# Substitutions in a minibinder against ABC-three component system middle component 7

The target is ABC-three component system middle component 7 from Bacillota, possibly a single domain of the protein. Its site is a largely helical, hydrophobic surface bordered by charged residues, and the binder is a 90-residue protein with four helices.

Target sequence: MKLPNKVTPFKESIIAKFVPVLDKLRSESLSPSELYKAVKTKVNGISEFMEILVCLFLLEKIELAEHEEVIQYVKDDKE

Starting binder: DDKEFDIDTAIKFVEKLFKIFFKATDDGEDAKKILNKFKDKLKKFFKKNPGVSKKTFGKKLVLFFSGEPSDQAEDFEEYLDEILKKLDDQ

Predicted complex (target, then binder):
Amino acid sequence: MKLPNKVTPFKESIIAKFVPVLDKLRSESLSPSELYKAVKTKVNGISEFMEILVCLFLLEKIELAEHEEVIQYVKDDKE
Amino acid sequence: DDKEFDIDTAIKFVEKLFKIFFKATDDGEDAKKILNKFKDKLKKFFKKNPGVSKKTFGKKLVLFFSGEPSDQAEDFEEYLDEILKKLDDQ
């Protein structure tokens, strides 16, 4: 019997969870708590949420705005 | 001088993030444990991946957190790049 374990759907990986996080931040900058509340049903607890955020920060897609303590989206300018 | 990623940048981000997030909770002991475990994980991963840019380190970290086998790394990174580009284009 052949199991479908050869196909790892990237759609079920942490990358898929970047989408709802970034979509929310594109519409408005949010504190970490506000953002977690907005995406809580799409992430597996606080640990995964923090993994998502540090990844997006390293990929230069978010920044923490220290003055207002909110996370904001960073658009990549090519020019 | 500005081409190599310094892990302290990620550590400072995580520290600030945890401080803000857990400021609204009275669960400081559990937050401290989670933070320390997370920092240790990042530092260990950095030791295995020296001399790379911030973005390159980020892509490797995404694969690491995904649990995907390394033999799918190129396809995984291509999918990641595709998703990020689509989000930028919206």

All structures are computed, and outcomes reflect predictions about the interface, not measured affinities. Each mutant is built from and compared with the incumbent, the best design so far. Substitutions always refer to the binder.

## 1. Phe22Val/Ser66Val

Phe22Val/Ser66Val is predicted to be strongly deleterious. Binder Phe22, in helix 1, rests against target Ile46, whereas the shorter valine keeps no steady contact. Position 66 only grazes target Ser13 and Ile14 with either side chain. Lost hydrophobic packing is a plausible cause, although neither substitution is isolated.

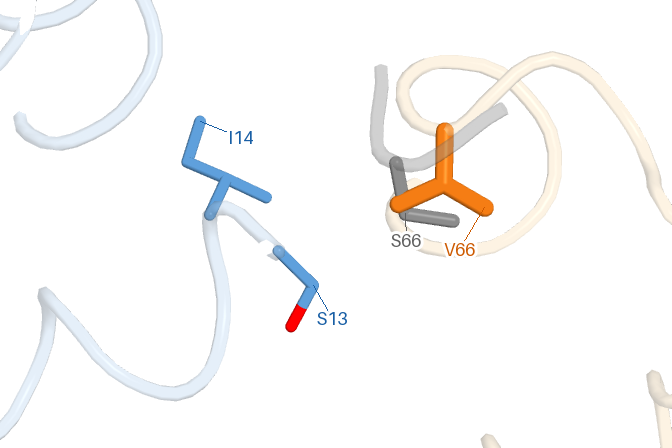
Ser66Val beside target Ser13 and Ile14, with the old side chain gray, the new one orange and target residues blue. Here and below, any dashes link polar atoms that lie close in one sampled model; some don't hold up in repeat predictions, and the text doesn't count them.

## 2. Tyr79Leu/Leu87Ala

The prediction for Tyr79Leu/Leu87Ala is neutral. In binder helix 4, Leu79 keeps target Phe10 but loses Ile15. Ala87 gives up target Val19, retains Leu22 and gains packing and a backbone hydrogen bond with Tyr73. These gains may offset the smaller side chains. The starting design remains the incumbent.

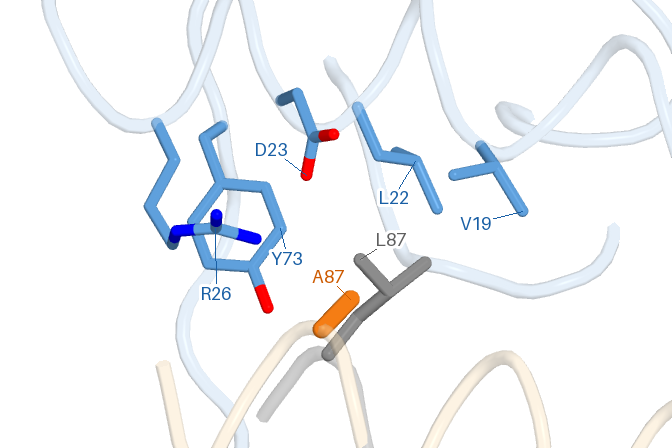
Leu87Ala with target Val19, Leu22, Arg26 and Tyr73.

## 3. Phe38Tyr/Leu61Glu/Gln72Leu

Phe38Tyr/Leu61Glu/Gln72Leu is predicted to be strongly deleterious. No reliable binding arrangement emerges, so new contacts cannot be assigned. In the incumbent, binder Phe38 lies against target Met50, Glu51 and Val54, Leu61 meets target Cys55, and Gln72 is peripheral. Burying a hydroxyl or a carboxylate on this mostly nonpolar surface could be costly.

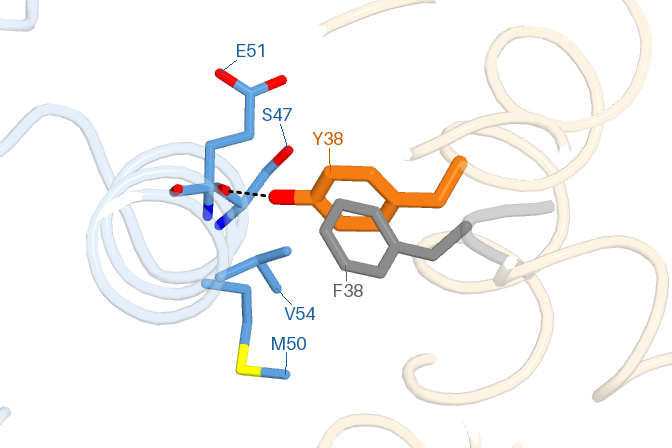
Phe38Tyr with target Ser47, Met50, Glu51 and Val54.

## 4. Phe13Leu/Lys16Arg

A deleterious effect is predicted for Phe13Leu/Lys16Arg. The ring of binder Phe13 spans target Leu53, Val54, Phe57 and Leu64, of which leucine reaches only Phe57. Binder Arg16 still touches target Leu64 but lacks the lysine's salt bridge to Glu66. Either loss could weaken the hold of helix 1.

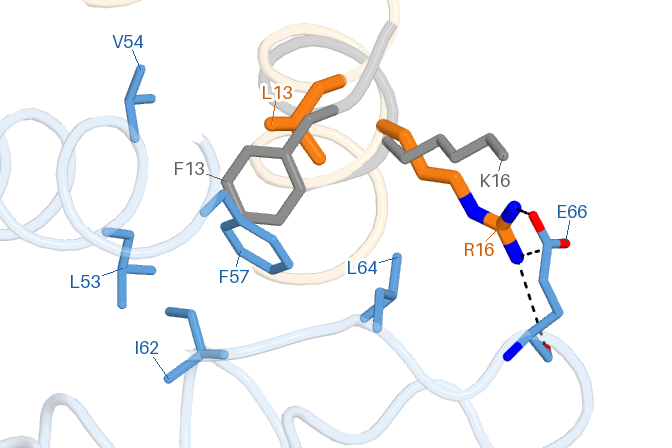
Phe13Leu and Lys16Arg with target Leu53, Val54, Phe57, Leu64 and Glu66.

## 5. Ile20Lys/Lys54Ile

Ile20Lys/Lys54Ile is predicted to be strongly deleterious. Binder Lys20 trades packing against target Pro32 and Leu64 for a salt bridge to Glu69 and a hydrogen bond to the Glu68 backbone. In helix 3, binder Ile54 keeps target Leu58 but loses Phe57 and Glu60. The new polar contacts apparently fail to repay the lost packing.

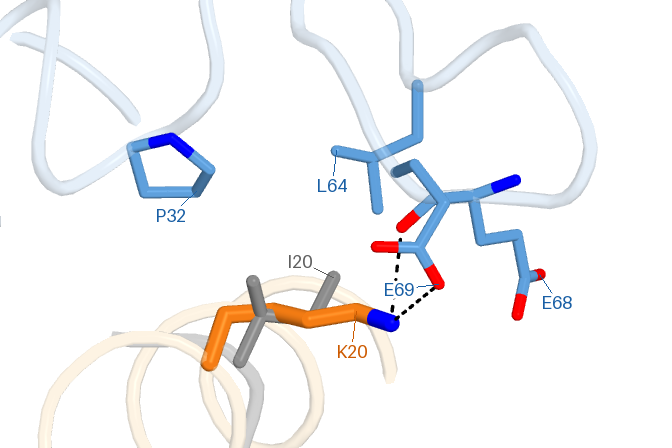
Ile20Lys with target Pro32, Leu64, Glu68 and Glu69.

## 6. Phe18Gln/Leu84Val

For Phe18Gln/Leu84Val, the predicted effect is deleterious. Binder Phe18 contacts target Met50, while the polar glutamine finds no stable partner. Binder Val84 preserves the contact with target Lys61, although nearby Leu80 and Ile83 lose target Ile15. Removing the ring from the methionine may contribute, as may the altered seating of helix 4.

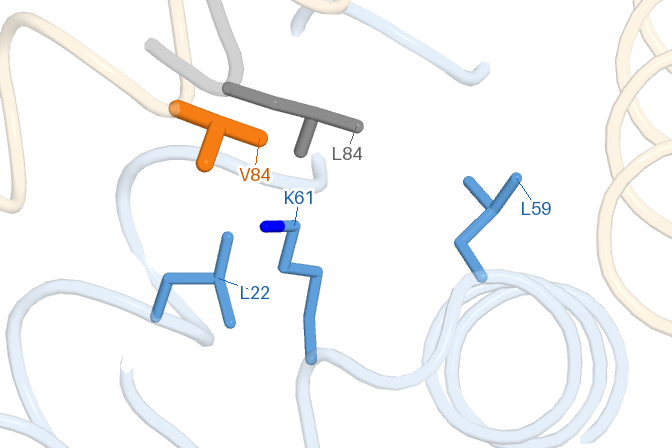
Leu84Val with target Leu22, Leu59 and Lys61.

## 7. Thr9Trp/Gly58Tyr/Phe65Lys

Thr9Trp/Gly58Tyr/Phe65Lys is predicted to be strongly deleterious, and the binder shifts on the target. Trp9 adds target Leu58 to the threonine's contact with Phe57, and Tyr58 meets target Leu59, which glycine only skims. Binder Lys65 leaves target Glu51 and Cys55 for Ile14, while Lys54 loses its packing. The added bulk may pry the surfaces apart, though the new charge could also matter.

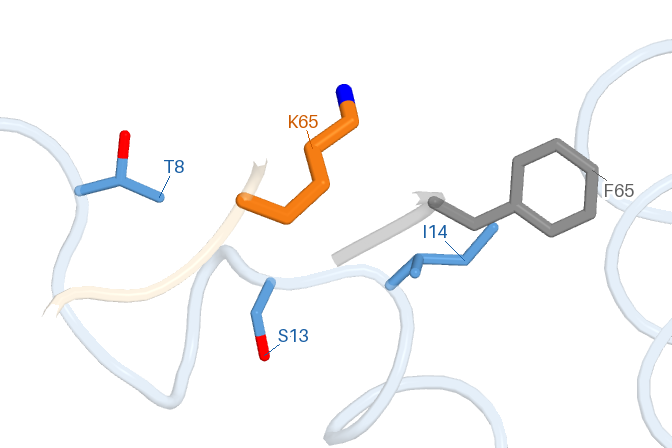
Phe65Lys with target Thr8, Ser13 and Ile14, the old binder being laid onto the new pose.

## 8. Gln72Leu/Phe76Leu

Gln72Leu/Phe76Leu is predicted to be neutral and is not retained. Binder loop position 72 stays marginal, and Leu76 keeps target Phe10 and Ile15 while losing Ser13. An aromatic ring seems unnecessary here. Tolerance of Gln72Leu also points toward Phe38Tyr or Leu61Glu as the problem in mutant 3.

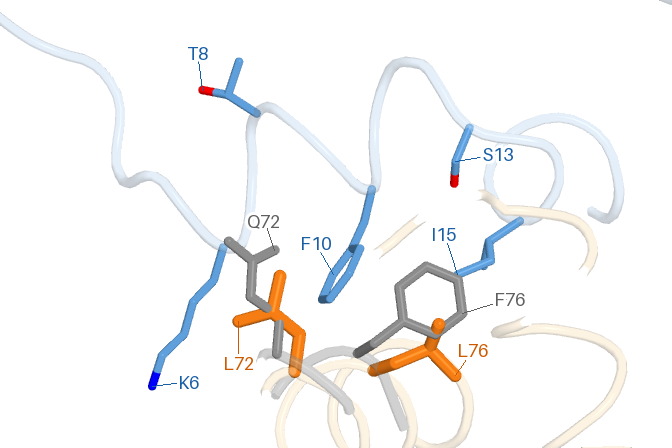
Phe76Leu and Gln72Leu with target Phe10, Ser13 and Ile15.

## 9. Thr9Glu/Phe21Tyr/Phe76Ser

A neutral outcome is predicted for Thr9Glu/Phe21Tyr/Phe76Ser, leaving the incumbent in place. Binder Glu9 still meets target Phe57. Tyr21 loses target Phe49 but keeps Pro32, Ser33, Tyr36, Ile46 and Met50, so this pocket appears to accept a hydroxyl. Ser76 makes only glancing contact, again suggesting that the phenylalanine is dispensable.

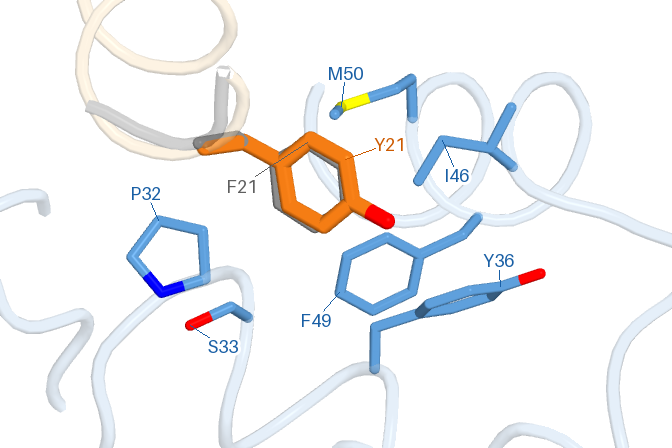
Phe21Tyr with target Pro32, Tyr36, Ile46, Phe49 and Met50.

## 10. Asp1Ser/Glu68Leu

Asp1Ser/Glu68Leu is predicted to be beneficial and becomes the incumbent. Binder position 1 has no steady target contact before or after. In the loop following helix 3, Glu68 touches target Thr8 and Phe10, whereas Leu68 sits against Pro9 and Phe10. Binder Gln72 also gains target Phe10, and Tyr79 gains Lys11. Leucine probably suits the proline and phenylalanine rings better than a carboxylate does, although it is not tested alone.

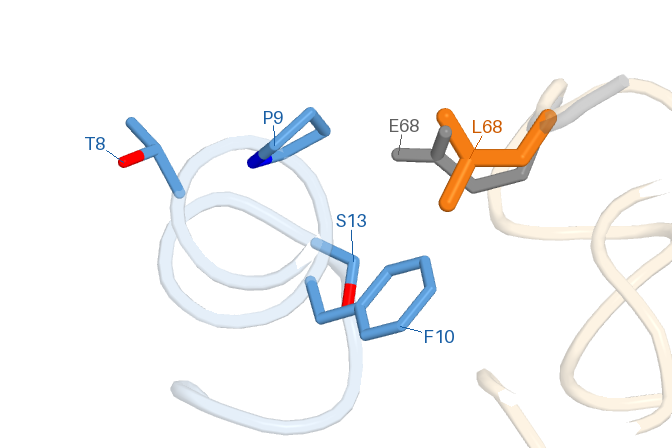
Glu68Leu with target Thr8, Pro9 and Phe10.

## 11. Lys54Val/Phe65Leu/Asp75Glu

The predicted effect of Lys54Val/Phe65Leu/Asp75Glu is deleterious. Binder Val54 keeps only target Leu58, losing Phe57 and Glu60 just as isoleucine does. Leu65 exchanges target Cys55 for Ile14, and Glu75 adds a salt bridge to target Lys6. The recurring loss at binder position 54 suggests that short, branched residues cannot match the reach of lysine.

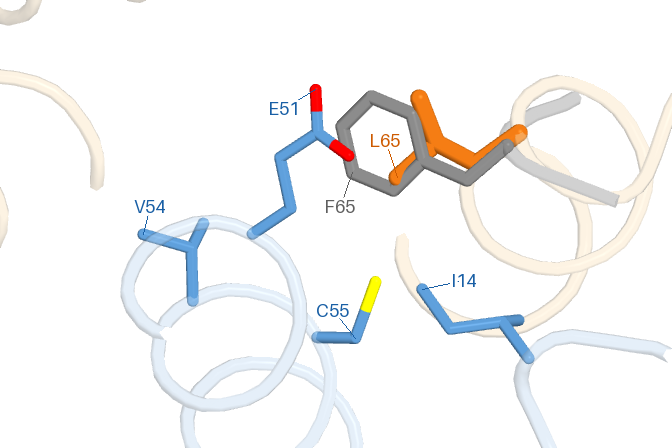
Phe65Leu with target Ile14, Glu51, Val54 and Cys55.

## 12. Ala10Arg/Tyr79Asn/Leu84Met

Ala10Arg/Tyr79Asn/Leu84Met is predicted to be strongly deleterious. Binder Arg10 presses against target Leu58, which alanine merely brushes, and neighboring Phe5, Thr9 and Phe13 lose contacts. Asn79 largely abandons the tyrosine's packing on target Val7, Phe10, Lys11 and Ile15, while Met84 keeps target Lys61. Crowding at helix 1 and lost nonpolar surface on helix 4 are both plausible causes.

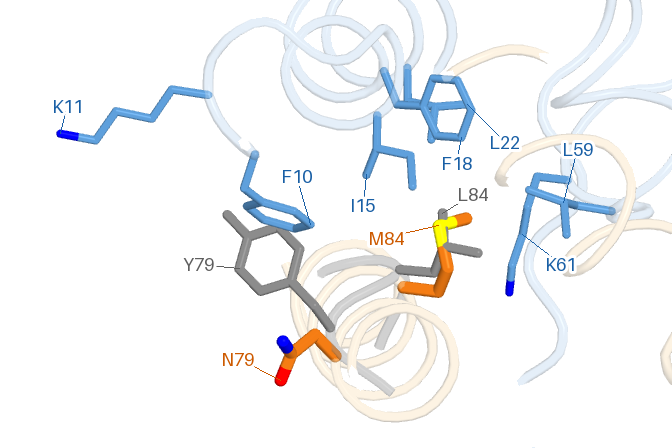
Tyr79Asn and Leu84Met with target Phe10, Lys11, Ile15 and Lys61.

## 13. Lys55Arg/Phe65Leu/Lys86Glu

Lys55Arg/Phe65Leu/Lys86Glu is neutral in the prediction and is not carried forward. Binder Arg55 leaves target Leu59 and Glu60 for a salt bridge with Asp76. Leu65 again swaps target Cys55 for Ile14, and position 86 stays out of steady contact. Phe65Leu thus seems unlikely to explain mutant 11 by itself.

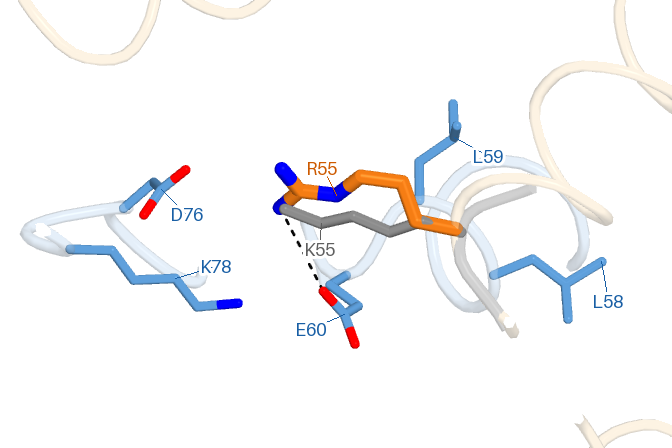
Lys55Arg with target Leu59, Glu60 and Asp76.

## 14. Leu17Val/Phe38Leu/Lys55Arg

A beneficial effect is predicted for Leu17Val/Phe38Leu/Lys55Arg, which replaces the incumbent. Binder Val17 retains target Pro32 and Met50 but loses Leu53, and Leu38 keeps only target Met50. Arg55 holds the salt bridge to target Glu60 while losing the lysine's packing. Elsewhere in helix 2, binder Ile34 gains target Ser47 and Leu42 gains Val54. Smaller hydrophobic residues may let this helix settle better, but the contacts do not clearly explain the improvement or single out a substitution.

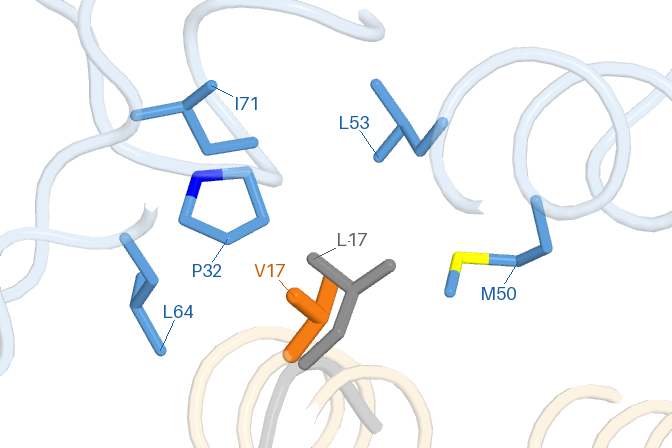
Leu17Val with target Pro32, Met50 and Leu53.

## 15. Ile83Val/Lys86Glu/Leu87Ile

Ile83Val/Lys86Glu/Leu87Ile is predicted to be neutral, so the incumbent stands. Binder Val83 keeps target Ile15, and Ile87 keeps Val19 and Leu22 while adding a backbone hydrogen bond to Arg26. Glu86 has no steady partner. These conservative exchanges appear to preserve the nonpolar face of helix 4.

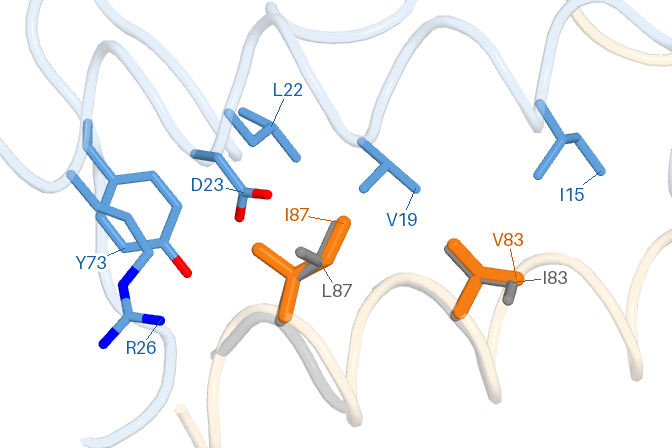
Leu87Ile and Ile83Val with target Ile15, Val19, Leu22 and Arg26.

## 16. Val62Ala/Asp75Glu

The prediction for Val62Ala/Asp75Glu is neutral, and neither substitution is kept. Binder Ala62 retains target Phe18 but loses Ile15 and Cys55, apparently at little cost. Glu75 touches target Phe10 as aspartate does. With Asp75Glu and Phe65Leu each tolerated elsewhere, Lys54Val is the likeliest liability in mutant 11.

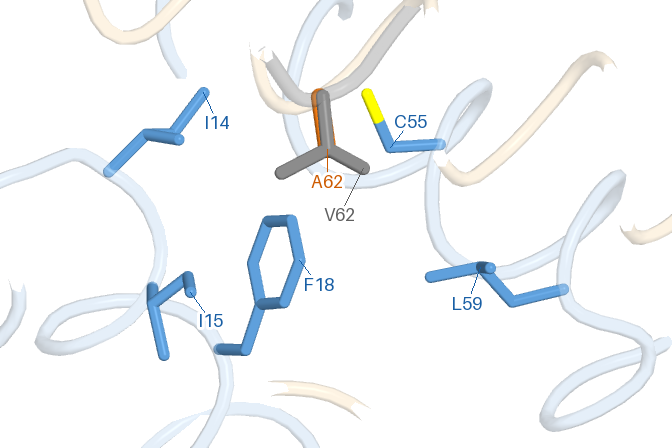
Val62Ala with target Ile15, Phe18 and Cys55.

## Final design and target preferences

The best design is mutant 14, which carries Asp1Ser/Leu17Val/Phe38Leu/Lys55Arg/Glu68Leu. Its interface is confidently modelled and is predicted to improve on that of the starting design.

Final binder: SDKEFDIDTAIKFVEKVFKIFFKATDDGEDAKKILNKLKDKLKKFFKKNPGVSKRTFGKKLVLFFSGLPSDQAEDFEEYLDEILKKLDDQ

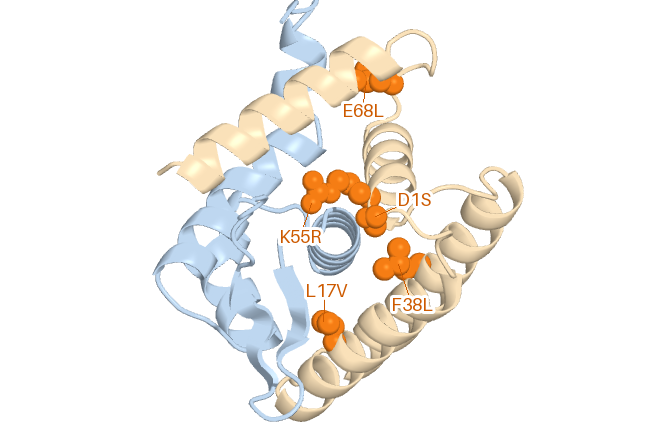
The final complex, with the target pale blue, the binder pale orange and side chains that differ from the start as orange spheres.

The predictions favor continuous hydrophobic coverage of the target helix bearing Met50, Val54, Phe57 and Leu58, and of its surroundings. On binder helix 1, this means aromatic residues at 13, 18, 21 and 22, with aliphatic ones at 17 and 20. Nonpolar residues also suit binder positions 38, 61 and 65, though greater size is not always better. Around target Pro9 and Phe10, the predictions favor leucine at binder position 68 and a sizeable hydrophobic residue at 79.

At the rim, the preferred design keeps the long binder Lys54 and pairs Lys16, Lys41 and Arg55 with target Glu66, Glu51 and Glu60, respectively. Binder positions 62, 76, 83, 86 and 87 appear more permissive. Because substitutions come in groups, these assignments remain inferences. Overall, the predictions disfavor bulky residues at binder positions 10 and 58, short branched ones at 54, and charged or polar replacements for the hydrophobic residues at 18, 20, 61, 65 and 79.